# Mutating an antibody Fv against a DUF3168 protein

The target is a DUF3168 domain-containing protein from Actinomycetaceae.

Target sequence: MTPEEILIKALADGLRLRVSGDVPATRPDAFVTVERTGGAQTRFLDHGTYAVQVWAKSRANAGKLAQTVASYITNQLPTENAHIGRSTVESLYHFPDPDSPLERYQLTVSAVITLS

Starting Fv, numbered sequentially along each chain: VH: DVQLQESGPSLVKPSQTLSLTCSVTGDSKRFLVWSWIRKFPGNRLEYMGYVLDTEFTFYNPSLKSRISITRDTSKNQYYLDLNSVTTEDTATYYCANGSLAYWGQGTLVTVSA VL: DIVLTQSPATLSVTPGNSVSLSCRASQSIDDRLHWYQQKSHESPRLLIKYASQLVSGIPSRFRGRGRGTRFRLSINSVETEDFGMYFCQQSKGQLLTFGGGTKLEIK

All structures and effects described here come from computational prediction, not from measurement.

## 1. VH L52N

VH L52N is predicted to improve binding over the starting design and becomes the reference. In CDR-H2, the leucine only grazes L15 and L65 (residues without a VH or VL label are the target's). The polar asparagine sits just as lightly against L65 and T68, so these contacts do not explain the gain.

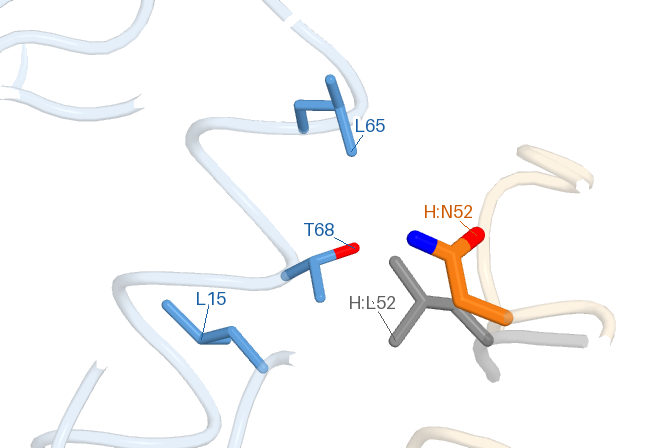
VH L52N near target L15, L65 and T68, with the old side chain gray, the new one orange and target residues blue. Each close-up shows one of several predicted models, with close polar atoms joined by dashes; some don't hold up in repeat predictions, and the text doesn't count them.

## 2. VH R30E + Y50W + T54S

With VH R30E + Y50W + T54S, predicted binding is much weaker. In the reference, VH R30 rests on Q76, VH Y50 packs on R16 and hydrogen-bonds to its backbone, and VH T54 packs on K64 and hydrogen-bonds to T68. The mutant reverses a charge, removes the tyrosine hydroxyl and trims a methyl group. It has no reliable pose, and any of these changes could be responsible.

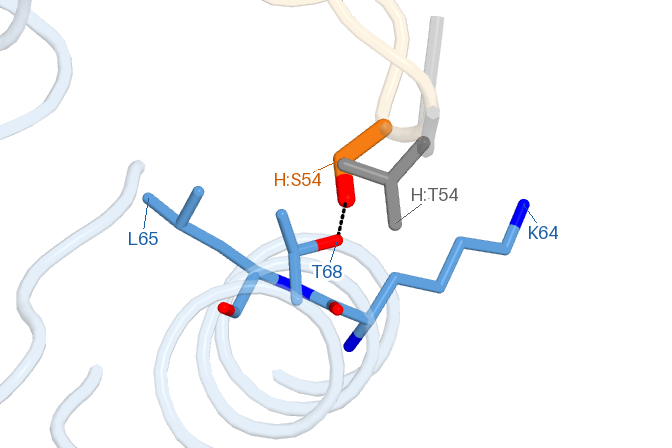
VH T54S with target K64, L65 and T68.

## 3. VH L32T + T54L

VH L32T + T54L badly underperforms in silico and cannot be placed confidently. VH L32, in CDR-H1, lies against T68 and Y72, where threonine offers less hydrophobic surface. Leucine at VH 54 cannot supply the hydrogen bond to T68. Either loss could loosen the hold on this helical surface.

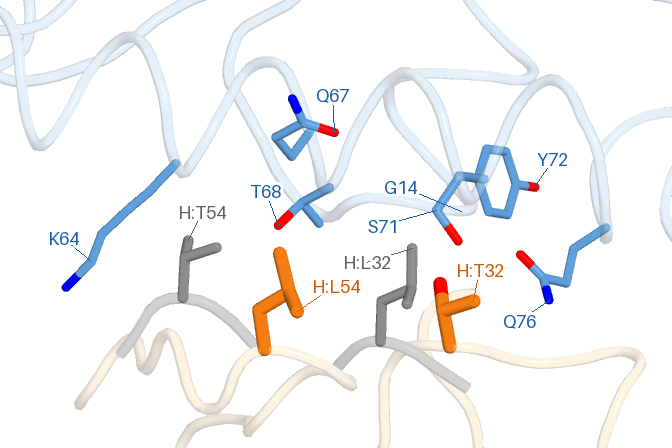
VH L32T + T54L with target K64, T68, Y72 and their neighbors.

## 4. VH V33D + VL D31Q

VH V33D + VL D31Q is predicted to be very harmful, and its pose is uncertain. VH V33 packs on R16, while VL D31 forms a salt bridge with K9. Aspartate beside arginine may look attractive, but burying a charge can cost more than the pairing returns. Neutral glutamine also gives up the salt bridge, so the causes cannot be separated.

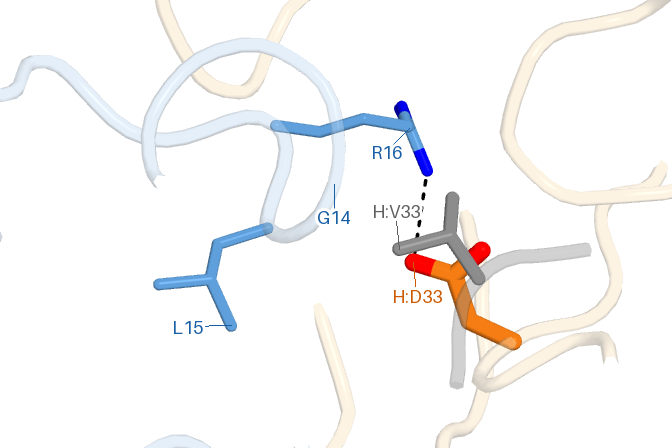
VH V33D with target G14, L15 and R16.

## 5. VH T54A

VH T54A alone is predicted to impair binding severely. Alanine still packs on K64 and adds L65, but lacks the hydroxyl that bonds to T68. Nearby, VH D53 loses its own hydrogen bond to T68, and VH F56 leaves L17. The threonine probably helps position the surrounding CDR-H2 loop.

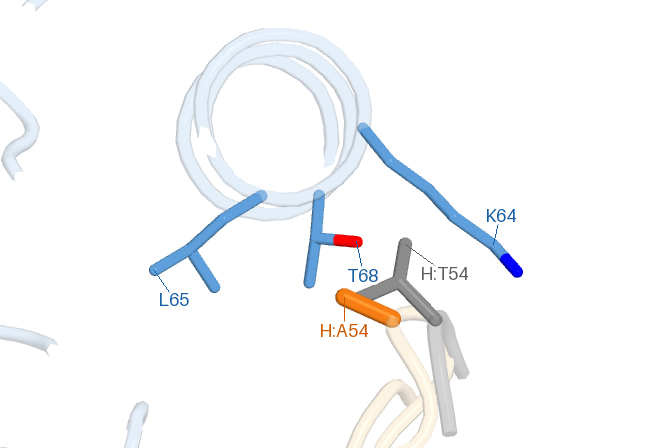
VH T54A with target K64, L65 and T68.

## 6. VH L32F + Y50L

Predicted binding is far weaker for VH L32F + Y50L, which yields no trustworthy pose. Phenylalanine brings a ring to where VH L32 meets T68 and Y72. Leucine at VH 50 removes both the ring that packs on R16 and the hydroxyl available to its backbone. That loss could suffice, leaving the phenylalanine's own effect unknown.

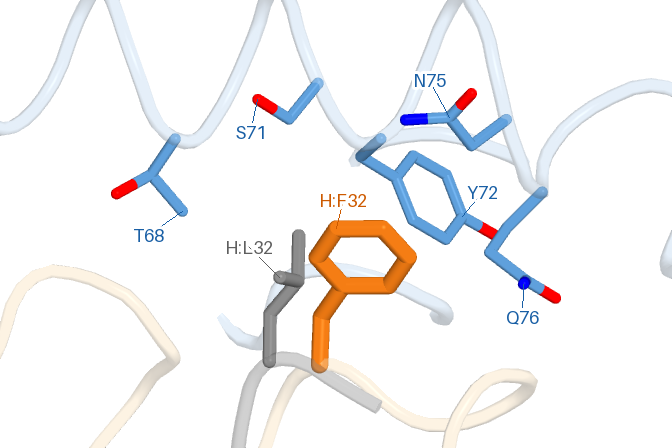
VH L32F with target T68, S71, Y72, N75 and Q76.

## 7. VH F56M + VL D31W + VL R32E

VH F56M + VL D31W + VL R32E is predicted to be strongly harmful, with no dependable placement. Flexible methionine replaces a ring packed on L17, A30 and L65. In CDR-L1, VL D31 pairs with K9, and VL R32 pairs with D13 despite lying near the positive K9. The mutations remove both pairings, which plausibly adds to the damage.

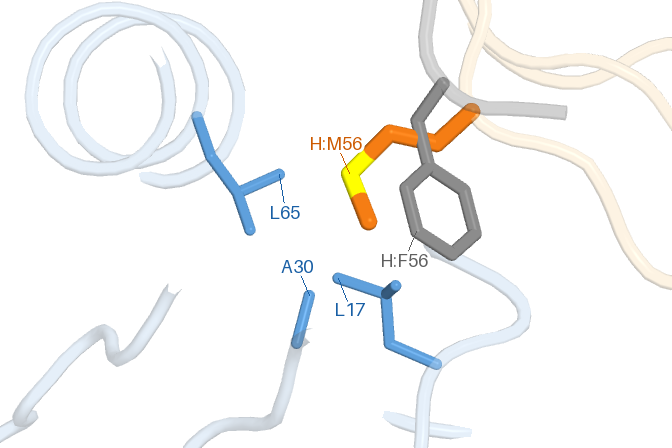
VH F56M with target L17, A30 and L65.

## 8. VH N52L + G98E

VH N52L + G98E outperforms the reference in silico and replaces it. The restored leucine packs on T68, which asparagine only brushed. In CDR-H3, glycine hardly reaches R16, whereas glutamate packs on G14 and R16, though without a salt bridge. VH R30 also gains contact with E80. Since this mutant differs from the start only by VH G98E, the glutamate appears useful in this background.

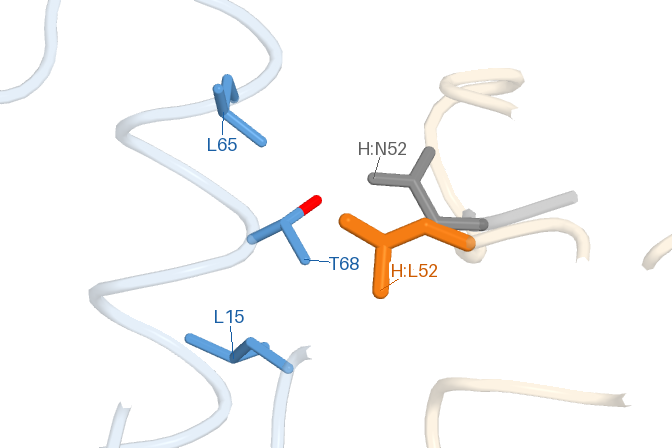
VH N52L with target L15, L65 and T68.

## 9. VL G93D

VL G93D is predicted to be helpful and is carried forward. This CDR-L3 position hydrogen-bonds to R16 through its backbone both before and after, while neighboring VL Q94 gains a hydrogen bond to the R16 backbone. Aspartate is less flexible than glycine, so it may act indirectly by steadying the loop.

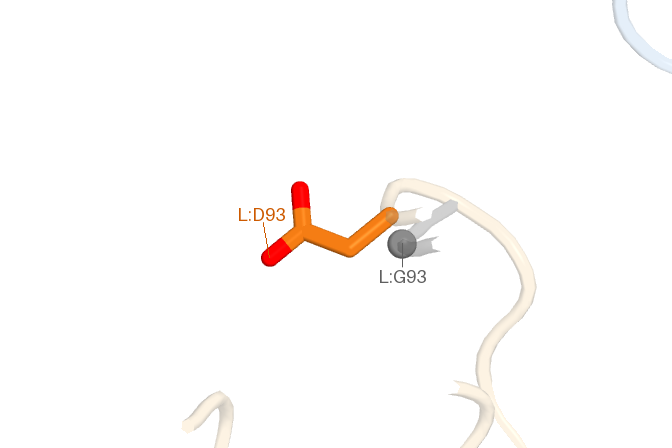
VL G93D, with no target residue close enough to be drawn.

## 10. VH L32V + L52E + F56I

VH L32V + L52E + F56I is predicted to impair binding greatly, and its position is unresolved. In the reference, VH L32 packs on Y72 and Q76, VH L52 on T68, and VH F56 on L17 and A30. Two side chains shrink and the third becomes charged, so poorer hydrophobic packing is a reasonable explanation.

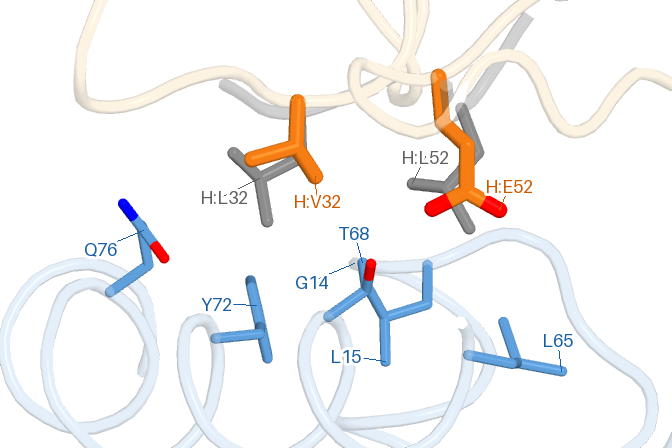
VH L32V + L52E, laid onto the reference pose, with target L15, L65, T68, Y72 and Q76.

## 11. VH L32S + VL Y50Q

VH L32S + VL Y50Q underperforms by a wide margin in silico, without a convincing pose. Serine has little bulk to replace leucine against Y72 and Q76. VL Y50, in CDR-L2, packs on K9 and D13 and hydrogen-bonds to D13. Glutamine can form hydrogen bonds but lacks the flat ring, so both chains may lose packing.

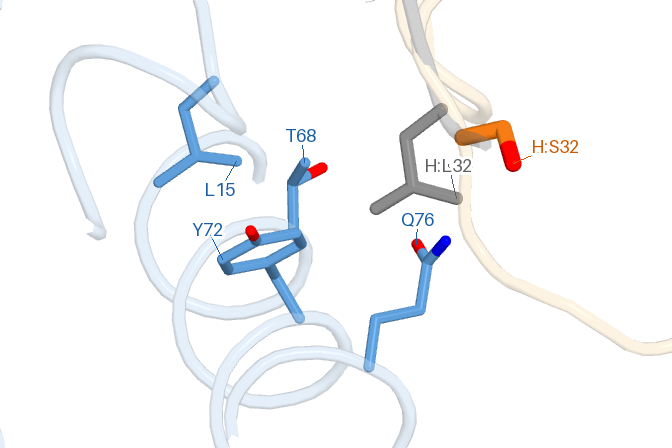
VH L32S with target L15, T68, Y72 and Q76.

## 12. VH R30S + L32G

For VH R30S + L32G, predicted binding is again much weaker. Serine gives up the arginine's salt bridge with E80 and only skims Q76 and E80. Glycine keeps none of the leucine's packing on Y72 and Q76. VH F31 now meets T68 and Y72, and VH F56 reaches L65, but VH V33 loses L15 and VH E98 loses G14 and R16. The interface seems to rearrange without recovering what it lost.

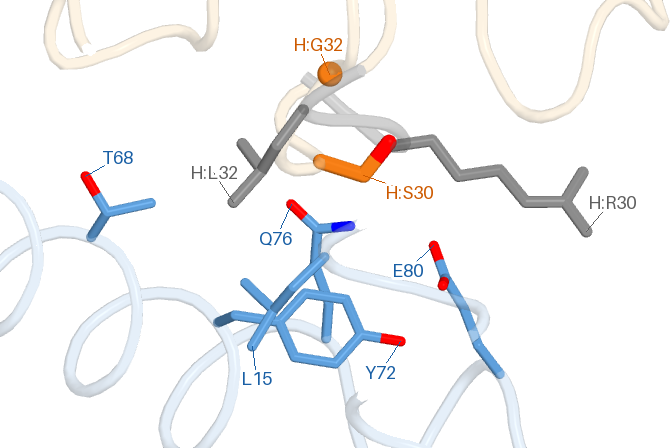
VH R30S + L32G with target L15, T68, Y72, Q76 and E80.

## 13. VH R30S + VL L96F

VH R30S + VL L96F is predicted to be very harmful. The E80 salt bridge disappears again. Phenylalanine packs on R16, which VL L96 scarcely reached, and VH Y47 gains a hydrogen bond to R16. However, VL S91 and VL Q94 lose theirs, and VH F56 shifts from L17 to N61 and L65. The larger ring may disturb the seating of R16, though its effect is not isolated.

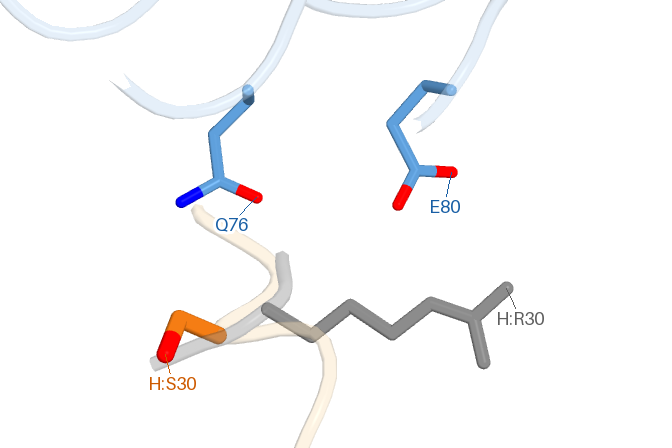
VH R30S with target Q76 and E80.

## 14. VH L32Y + E98G + A101E

Predicted binding is stronger with VH L32Y + E98G + A101E, which becomes the reference. Tyrosine keeps the leucine's packing on Y72 and Q76, extends it to L15 and S71, and hydrogen-bonds to S71, including its backbone. Glycine at VH 98 gives up the packing on G14 and R16, and VH 101 makes no lasting contact as either residue.

Elsewhere, VH L52 gains L17, VH R30 trades E80 for Q76, and VH K29 loses a backbone hydrogen bond to Q76. The tyrosine, combining bulk with a hydroxyl, is a plausible source of the gain, but no mutant tests it alone.

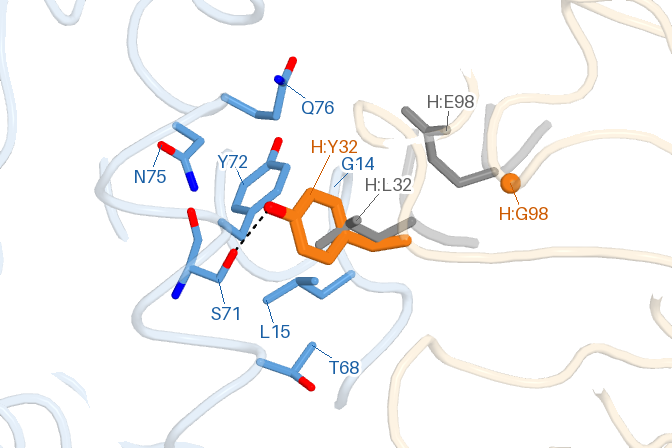
VH L32Y + E98G with target G14, L15, S71, Y72, Q76 and their neighbors.

## 15. VH V33Y + VL R32E

VH V33Y + VL R32E is predicted to impair binding sharply. Tyrosine adds G14 to the valine's contacts with L15 and R16. Glutamate forms a salt bridge with K9 but puts a negative charge beside D13, the arginine's former partner. VH R30 regains its E80 salt bridge, while VL Q94 loses its bond to the R16 backbone. Charge repulsion or crowding near R16 could outweigh the new contacts.

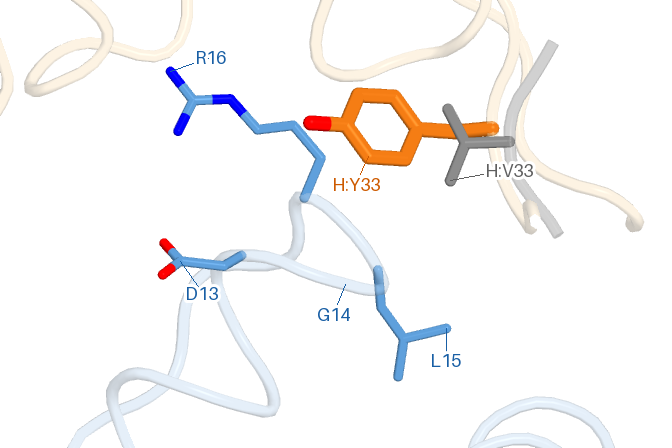
VH V33Y with target D13, G14, L15 and R16.

## What the predictions favor

The best design is mutant 14, which differs from the start by VH L32Y + VH A101E + VL G93D. Its predicted binding is much stronger than the start's, and its interface is modelled with confidence.

Final Fv: VH: DVQLQESGPSLVKPSQTLSLTCSVTGDSKRFYVWSWIRKFPGNRLEYMGYVLDTEFTFYNPSLKSRISITRDTSKNQYYLDLNSVTTEDTATYYCANGSLEYWGQGTLVTVSA VL: DIVLTQSPATLSVTPGNSVSLSCRASQSIDDRLHWYQQKSHESPRLLIKYASQLVSGIPSRFRGRGRGTRFRLSINSVETEDFGMYFCQQSKDQLLTFGGGTKLEIK

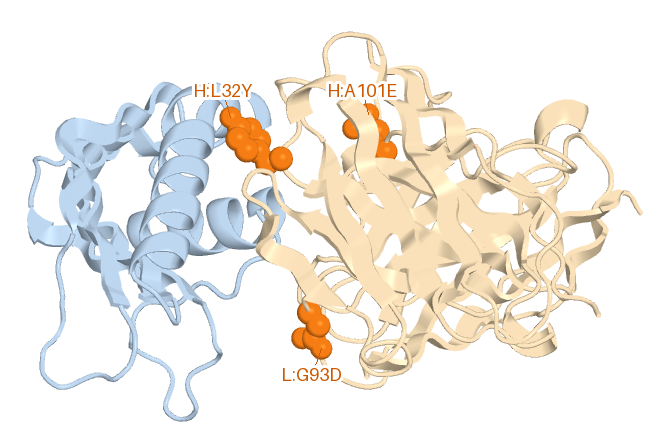
The final complex, with the target pale blue, the binder pale orange and side chains that differ from the start as orange spheres.

The predictions favor surrounding R16 with both chains: compact VH V33 and aromatic VH Y50 for packing, and hydrogen bonds from VH Y50 and VL S91, D93 and Q94. At VL 93, aspartate is preferred to glycine. The neighboring K9 and D13 suit an acid at VL 31, a base at VL 32 and a tyrosine at VL 50.

Against L15, S71, Y72 and Q76, the favored side chain is a tyrosine at VH 32, with VH R30 alongside. CDR-H2 does well with threonine at VH 54 against K64 and phenylalanine at VH 56 against L17 and A30, while VH 52 accepts leucine or asparagine.

The clearest mutation to avoid is VH T54A. With less certainty, because these changes come only in combinations, the predictions also disfavor shrinking VH 30 or VH 32, replacing VH Y50, VH F56 or VL Y50, adding charge or bulk at VH 33, enlarging VL 96, and disrupting the charge pairs with K9 and D13.